# Side-chain chemistry of a minibinder against a PadR family regulator

A site made of strands, loops and helix ends poses a mixed chemical problem: a binder must cover exposed nonpolar side chains while accommodating the acidic residues and backbone groups beside them. The target here was a PadR family transcriptional regulator from Bacillales, and the binder was a helical protein of 75 residues.

Target sequence: MSYATEHLRRKYIPMSETAFYILLSLADEPRHGYGIIKYVERLTAGRLTLGSGTVYGTVTKMTRDQLLVVYAGGGRRKTYEITPAGAEILRLETERLKELYTNAAAHQEGSP

Starting binder: QIFLSIDSFSEEELEKMFKLYLRLSKDGPVSSFKFMKAYFKENGLDSKDYQANFAVFKKLNQRFRKLKEILEKLQ

Backbone model:
Amino acid sequence: MSYATEHLRRKYIPMSETAFYILLSLADEPRHGYGIIKYVERLTAGRLTLGSGTVYGTVTKMTRDQLLVVYAGGGRRKTYEITPAGAEILRLETERLKELYTNAAAHQEGSP
Amino acid sequence: QIFLSIDSFSEEELEKMFKLYLRLSKDGPVSSFKFMKAYFKENGLDSKDYQANFAVFKKLNQRFRKLKEILEKLQ
């Protein structure tokens, strides 16, 4: 059984690069907004440096759609973590990207 | 398997779960989903039950994080 509704699948898949990396940054551990920015910057070797407004807008939307939950820590800093629904959306998008890459790579190897 | 509350677990099971939490979190906090996934894997539980069990594991994760902090301060 899917952990995400069909509506959420259509809403988030295909996922923008920004949304994908934000969701991926939360796959294994909770992070606050700055932690998300630094994780994505490190993972992409500096190519993708997200603005705080973009990150907070995205995580707010994902929290409203129940892909994330949020809790406040001391000092008013919000910490976000992935839910099973968020993890399922991430899994489905990852499989879509794997299929795309595999088909593109196989075509290039078969073409002179 | 669906666990409705922390009371679904015996004291012995909670101790084993806390040891798992400590192992998973040695390098920093771990998400409630990763903690739940690891528990399910160790106990041979069906991954289709993640959604139904998330609320109780979120509560456990929060309590275990706090307990870990307390124990670290006693060192």
């Amino acid at each position: 059984m899917s952990y995400a509704t069909e509506h959420l699948r259509r809403k988030y898949i295909p996922m923008s690069e920004t949304a994908f990396y934000i969701l991926l940054s939360l796959a294994d551990e909770p992070r606050h907004g700055y932690g998300i920015i630094k994780y994505v910057e490190r993972l992409t070797a500096g190519r993708l440096t997200l603005g705080s407004g973009t990150v907070y807008g995205t995580v707010t939307k994902m929290t409203r759609d129940q892909l994330l939950v949020v809790y406040a820590g001391g000092g008013r800093r919000k910490t976000y973590e992935i839910t099973p629904a968020g993890a399922e959306i991430l899994r489905l998008e990852t499989e879509r990207l794997k299929e795309l890459y595999t088909n593109a790579a196989a075509h290039q190897e078969g073409s002179p | 398997q669906i666990f409705l509350s922390i009371d679904s677990f015996s004291e012995e099971e909670l101790e084993k779960m806390f040891k798992l939490y400590l192992r998973l979190s040695k390098d920093g906090p771990v998400s409630s989903f990763k903690f739940m996934k690891a528990y399910f894997k160790e106990n041979g539980l069906d991954s289709k039950d993640y959604q139904a069990n998330f609320a109780v594991f979120k509560k456990l994760n929060q309590r275990f994080r706090k307990l870990k902090e307390i124990l670290e301060k006693l060192q």

At the outset, binder Phe33, Tyr50 and Phe54 surrounded target Pro84, binder Ser32 hydrogen-bonded to target Glu81, and binder Arg65 lay against target Tyr71. Each trial mutated the best design so far, called the parent sequence. All structures and outcomes were computational predictions, with nothing measured at the bench.

## Trial 1

Serine in place of Pro29, phenylalanine in place of Ser32, tyrosine in place of Phe33 and serine in place of Tyr50 were predicted to diminish binding sharply. The variant could not be placed reliably on the target. In the parent sequence, Ser32 in helix 2 had hydrogen-bonded to target Glu81, while the other three touched target Tyr3, Pro30, Ile82, Pro84 and Ala87 between them. Losing the serine hydroxyl may have contributed, but no mutation could be singled out.

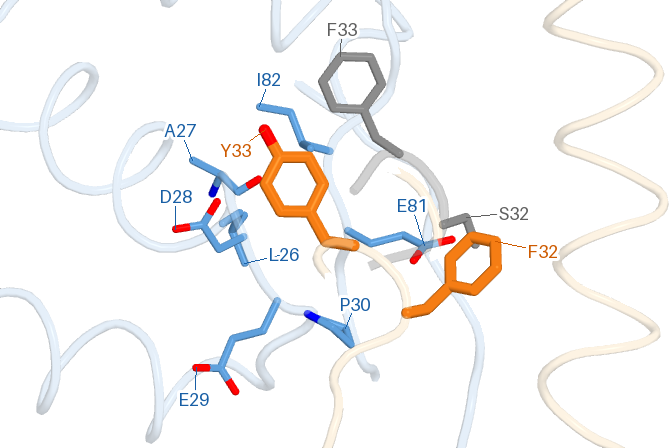
Tyrosine in place of Phe33 and phenylalanine in place of Ser32, overlaid on the parent pose near target Glu81 and Ile82, with old side chains gray, new ones orange and target residues blue. In every panel, a dashed line is a polar contact in that particular model; the text counts only contacts that most of the models share.

## Trial 2

With isoleucine in place of Gln51, in helix 3, predicted affinity increased, and the mutation was kept. Glutamine had rested on target Pro84, whereas isoleucine only grazed that residue and target Thr5. Elsewhere, binder Lys58 gained a hydrogen bond to the backbone of target Val70, and binder Ser31 lost its backbone bond to target Asp28. Isoleucine's own contacts did not explain the gain.

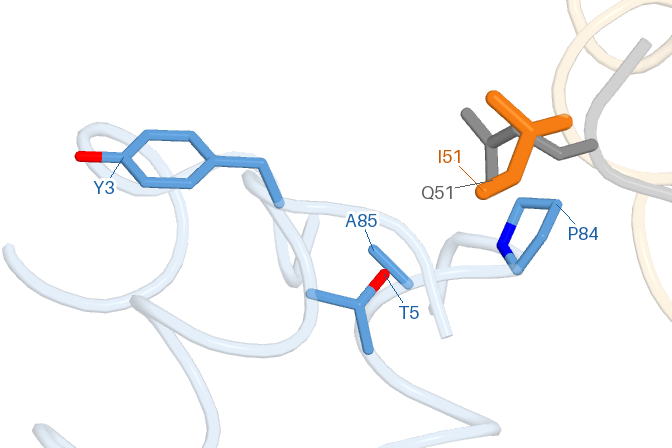
Isoleucine in place of Gln51, near target Thr5 and Pro84.

## Trial 3

Alanine in place of Pro29, leucine in place of Lys34, serine in place of Tyr50 and methionine in place of Asn61 greatly decreased predicted affinity. The alanine and serine still touched target Pro30 and Pro84, respectively. Leucine, lacking lysine's complementary charge, scarcely reached target Asp28, and methionine lost asparagine's hydrogen bond to target Tyr71. The bond from binder Lys58 to target Val70 also disappeared. A new salt bridge between binder Arg65 and target Glu81 apparently could not offset the combined losses.

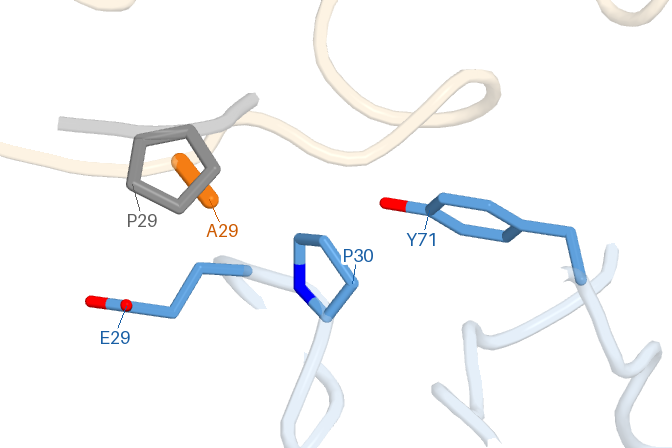
Alanine in place of Pro29, near target Glu29, Pro30 and Tyr71.

## Trial 4

Asparagine in place of Arg65, in helix 3, was predicted to diminish binding severely. Arginine had both lain against target Tyr71 and hydrogen-bonded to it, and without it no dependable binding mode emerged. Asparagine can also form hydrogen bonds, but was probably too short to reproduce arginine's extended contact with the ring.

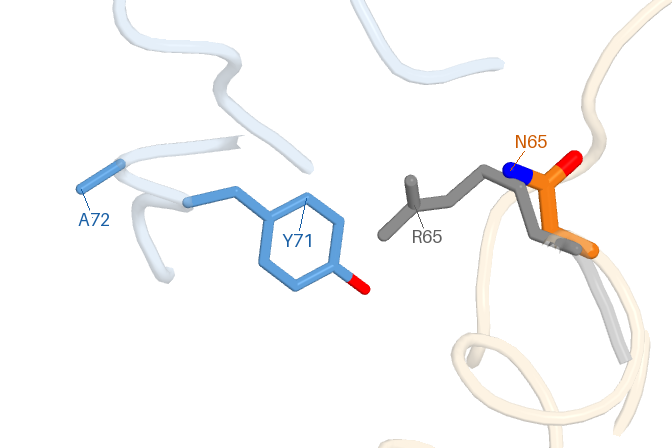
Asparagine in place of Arg65, with target Tyr71 and Ala72.

## Trial 5

This trial combined lysine in place of Pro29, histidine in place of Phe33, leucine in place of Tyr50 and leucine in place of Gln62, and predicted affinity decreased. Lysine kept the contact with target Pro30, and histidine those with target Ile82, Pro84 and Ala87, although its polar ring may have suited that nonpolar patch less well. Binder Leu50 only brushed target Pro84, and binder Arg65 lost its hydrogen bond to target Tyr71. A new contact between binder Leu62 and target Ala72 did not rescue the combination.

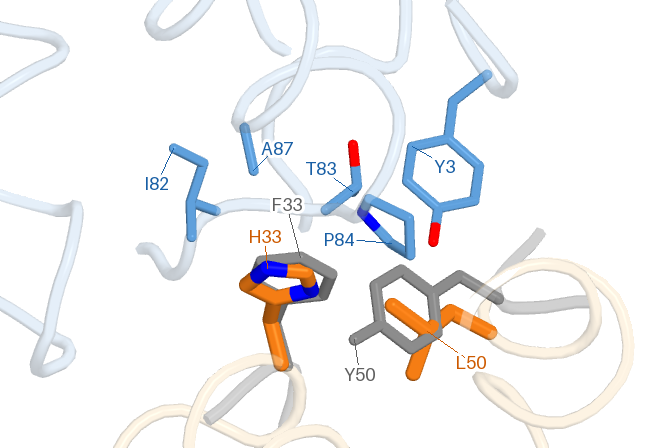
Histidine in place of Phe33 and leucine in place of Tyr50, near target Ile82, Pro84 and Ala87.

## Trial 6

Together, phenylalanine in place of Tyr21, asparagine in place of Pro29 and histidine in place of Met36 brought a large decrease in predicted affinity. No credible complex was obtained. In the parent sequence, Pro29 had rested on target Pro30, while Tyr21 in helix 1 and Met36 in helix 2 merely skimmed target Tyr71 and Pro84, respectively. These modest contacts did not account for the size of the loss.

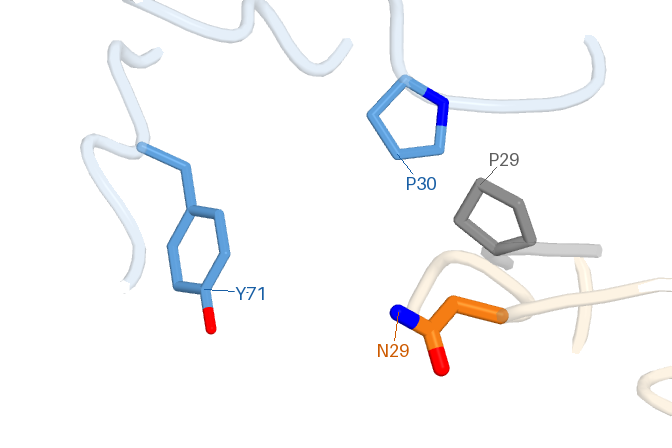
Asparagine in place of Pro29, with target Pro30 and Tyr71.

## Trial 7

Tryptophan in place of Tyr50, in helix 3, was predicted to diminish binding. The larger ring still met target Pro84, but the binder shifted. It gained a backbone hydrogen bond from Phe33 to target Glu81, and contacts from Phe54 and Phe57 to target Gln66 and Val69, respectively. In exchange, binder Pro29 left target Pro30, Phe54 left target Pro84, and Lys58 lost its bond to target Val70. The added bulk seemed to displace a better arrangement.

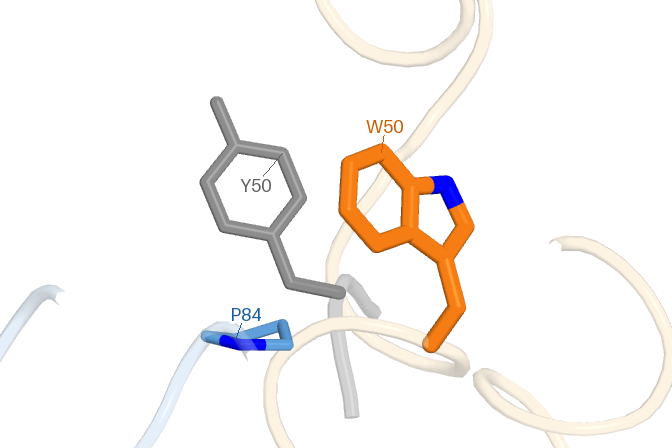
Tryptophan in place of Tyr50 beside target Pro84, with the parent binder overlaid on the new pose.

## Trial 8

With leucine in place of Tyr21, predicted affinity decreased steeply. The binder no longer had a well-defined position, although this helix 1 tyrosine had made only glancing contact with target Tyr71. Its aromatic ring may have supported the binder's own fold, a role that target contacts would not reveal.

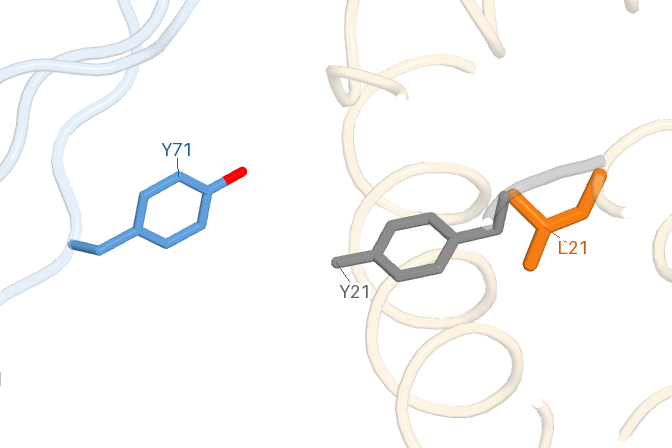
Leucine in place of Tyr21, with target Tyr71.

## Trial 9

Asparagine in place of Asp27, leucine in place of Pro29 and arginine in place of Lys58 were predicted to boost binding, and all three entered the parent sequence. In the binder's loop, Leu29 retained the contact with target Pro30 and also reached target Tyr71. In helix 3, Arg58 kept lysine's contact with target Val69 and its bond to the Val70 backbone, and added a salt bridge to target Glu81. Binder Asn27 made no stable contact but removed a negative charge from a loop near acidic target residues. Any of the three could have helped.

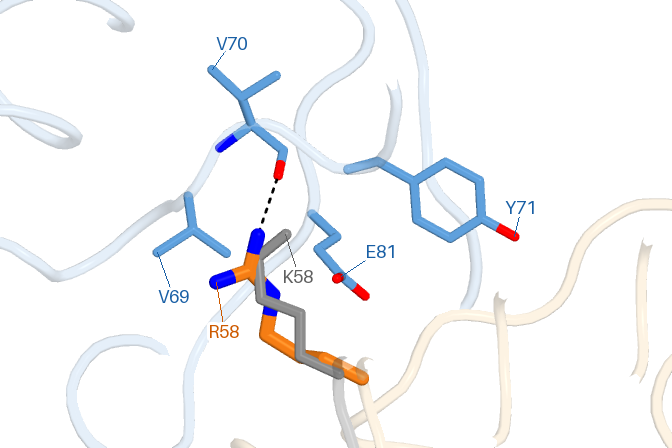
Arginine in place of Lys58, near target Val69, Val70 and Glu81.

## Trial 10

Glutamate in place of Ser32, alanine in place of Met36, methionine in place of Phe54 and methionine in place of Arg58 were predicted to diminish binding greatly. The variant's placement was uncertain. Glutamate plausibly repelled target Glu81, serine's former partner, and methionine could not reproduce arginine's polar bonds to target Val70 and Glu81. The binder also gave up the Phe54 ring that had covered target Val69, Thr83 and Pro84, and the Met36 side chain that had grazed Pro84. These costs could not be separated.

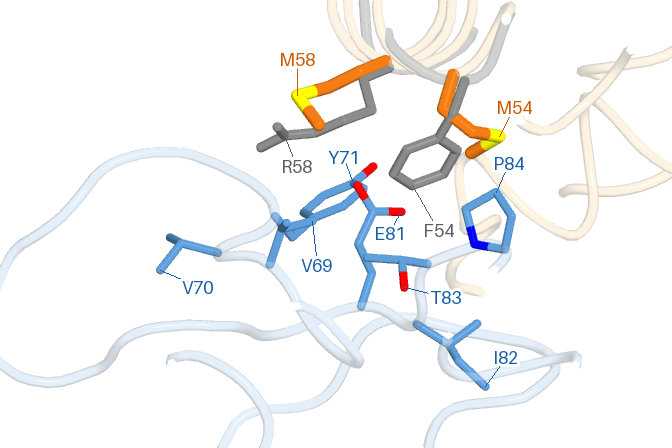
Methionine in place of both Phe54 and Arg58, overlaid on the parent pose near target Val69, Glu81 and Pro84.

## Trial 11

Tyrosine in place of Phe3, glutamate in place of Ala52, glutamate in place of Lys59 and leucine in place of Ile70 increased predicted affinity, and all were carried forward. None of these binder positions, one in the N-terminal loop and the rest in helix 3, had a persistent target contact before or after. The salt bridge from binder Arg58 to target Glu81 was lost, suggesting that it was dispensable. The contacts left the improvement unexplained.

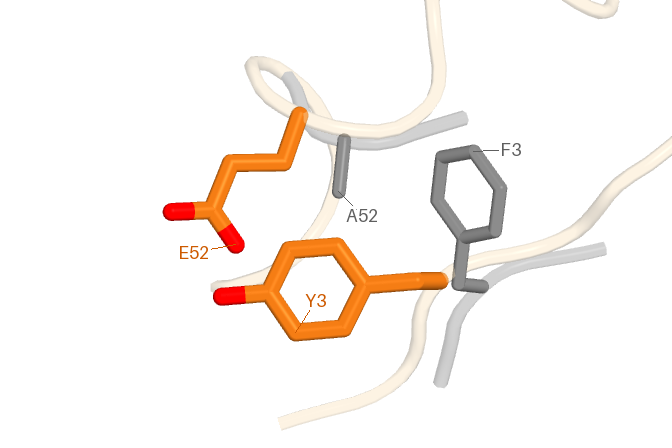
Tyrosine in place of Phe3 and glutamate in place of Ala52, with no target residue near enough to show.

## Trial 12

Glutamine in place of Leu29 left predicted affinity essentially unchanged, and the parent sequence stood. Glutamine preserved the loop's packing against target Pro30 and Tyr71 and added a hydrogen bond to the Pro30 backbone, while binder Lys34 gained contact with target Asp28. The new bond may only have repaid the cost of removing water from the amide.

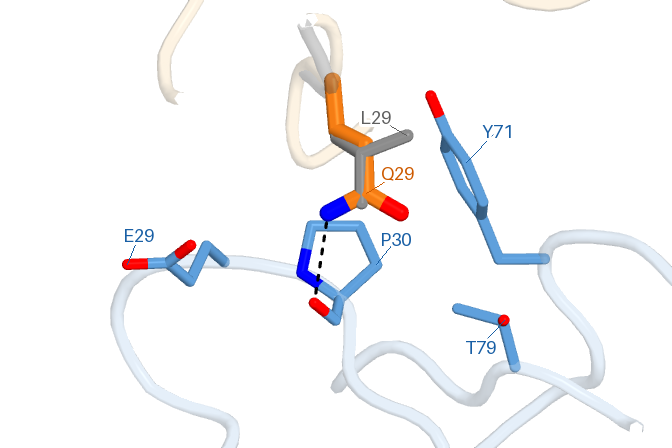
Glutamine in place of Leu29, near target Pro30 and Tyr71.

## Trial 13

Isoleucine in place of Phe33, in helix 2, was predicted to diminish binding. Phenylalanine had spanned target Ile82, Pro84 and Ala87, whereas isoleucine reached only Pro84. Since both side chains are hydrophobic, the ring's reach and flat face were the likely advantage.

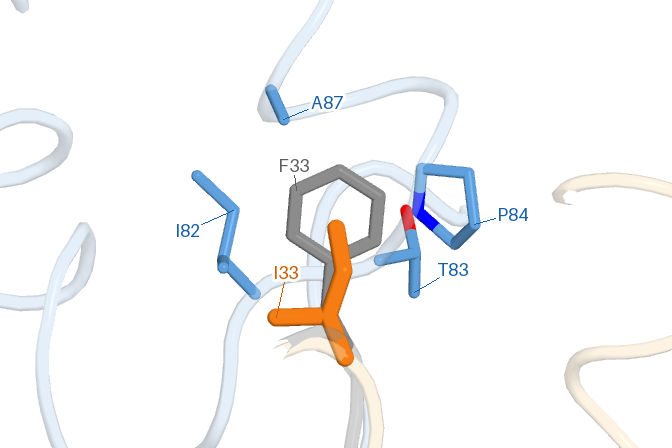
Isoleucine in place of Phe33, near target Ile82, Pro84 and Ala87.

## Trial 14

When lysine was put in place of Tyr50, predicted affinity decreased. Both residues lay against target Pro84, so no lost contact explained the difference. Aromatic faces interact favorably with proline rings, and a flexible, charged chain was probably a poorer partner.

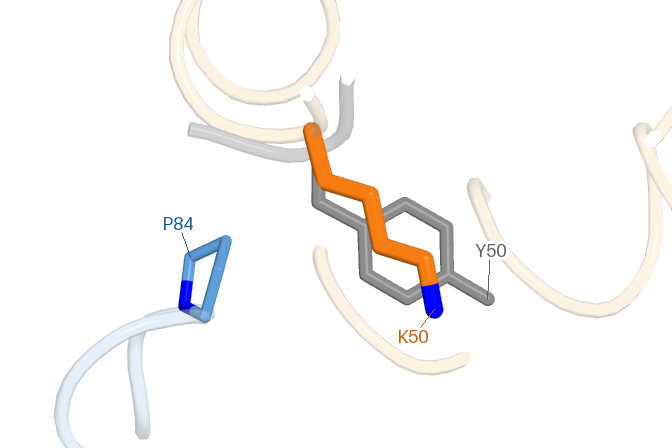
Lysine in place of Tyr50, beside target Pro84.

## Trial 15

Phenylalanine in place of Tyr21, isoleucine in place of Arg58 and glutamate in place of Arg65 were jointly predicted to diminish binding. Isoleucine lost the hydrogen bond to target Val70 and hardly reached target Val69, which binder Phe54 also left. Target Tyr71 kept only a faint contact with binder Glu65 and no steady one with Phe21. Although binder Gln62 gained contact with target Ala72, the hold on this strand appeared looser overall.

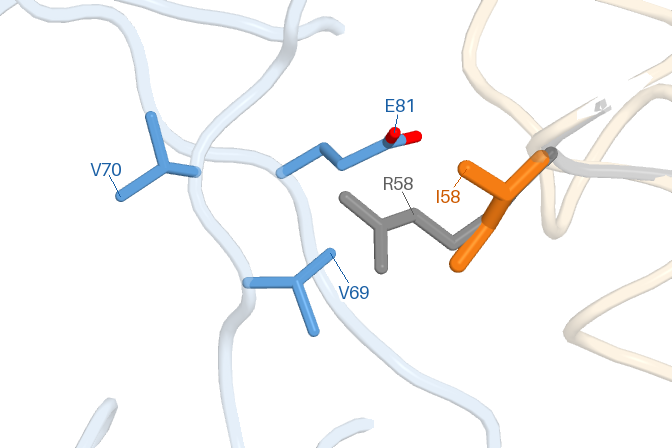
Isoleucine in place of Arg58, near target Val69, Val70 and Glu81.

## Trial 16

With methionine in place of Phe33, isoleucine in place of Tyr50 and valine in place of Arg58, predicted affinity decreased sharply. Methionine kept target Pro84 but lost Ile82 and Ala87, and isoleucine made no lasting target contact. Valine gave up target Val69 and Val70 and merely brushed Glu81. Binder Lys34 gained contact with target Asp28, but the simultaneous retreat from the nonpolar patch and the strand probably outweighed it.

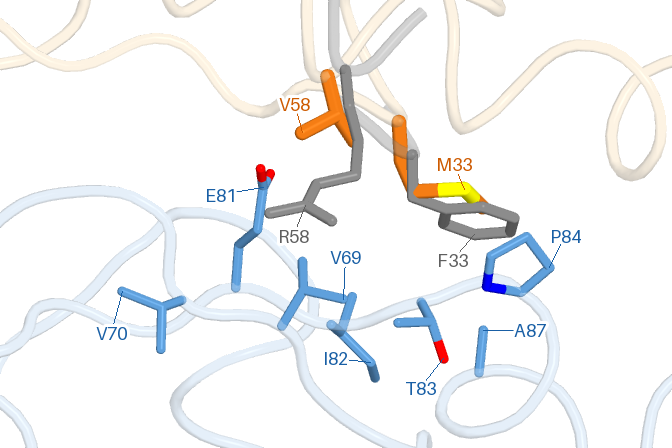
Methionine in place of Phe33 and valine in place of Arg58, near target Val69, Glu81, Ile82 and Pro84.

## The best design and the target's preferences

The best design arose in trial 11 and carried the mutations of trials 2, 9 and 11. Its predicted affinity was far above that of the starting binder, and its interface was modelled with confidence.

Final binder: QIYLSIDSFSEEELEKMFKLYLRLSKNGLVSSFKFMKAYFKENGLDSKDYIENFAVFRELNQRFRKLKELLEKLQ

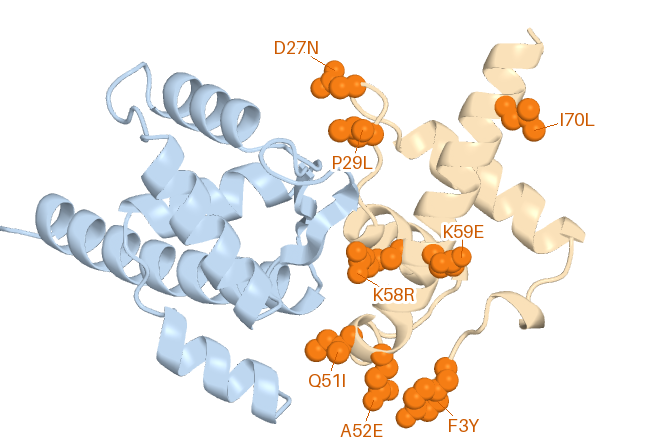
The final complex, with the target pale blue, the binder pale orange and side chains that differ from the start as orange spheres.

The predictions favored aromatic side chains around target Pro84. Phenylalanine at binder position 33 also covered target Ile82 and Ala87, and tyrosine at 50 outperformed both bulkier tryptophan and flexible lysine. Binder Phe54 linked this patch to target Val69, and Ser32 offered a small hydrogen-bonding partner to target Glu81, although neither was mutated alone.

Along the target strand, the predictions favored long basic side chains: arginine or lysine at binder position 58 to reach the backbone of target Val70, and arginine at 65 to lie against target Tyr71. That tyrosine also hydrogen-bonded to binder Asn61 and the backbone of binder Val30. Binder position 29 accepted leucine or glutamine about equally, and nearby Lys26 and Asn27 met target Glu29 in the final model.

Single mutations argued against trading the rings at binder positions 21, 33 and 50 for nonaromatic chains, or shortening Arg65. Combined mutations argued, less directly, against nonpolar residues at 58 and bulky or acidic ones at 32.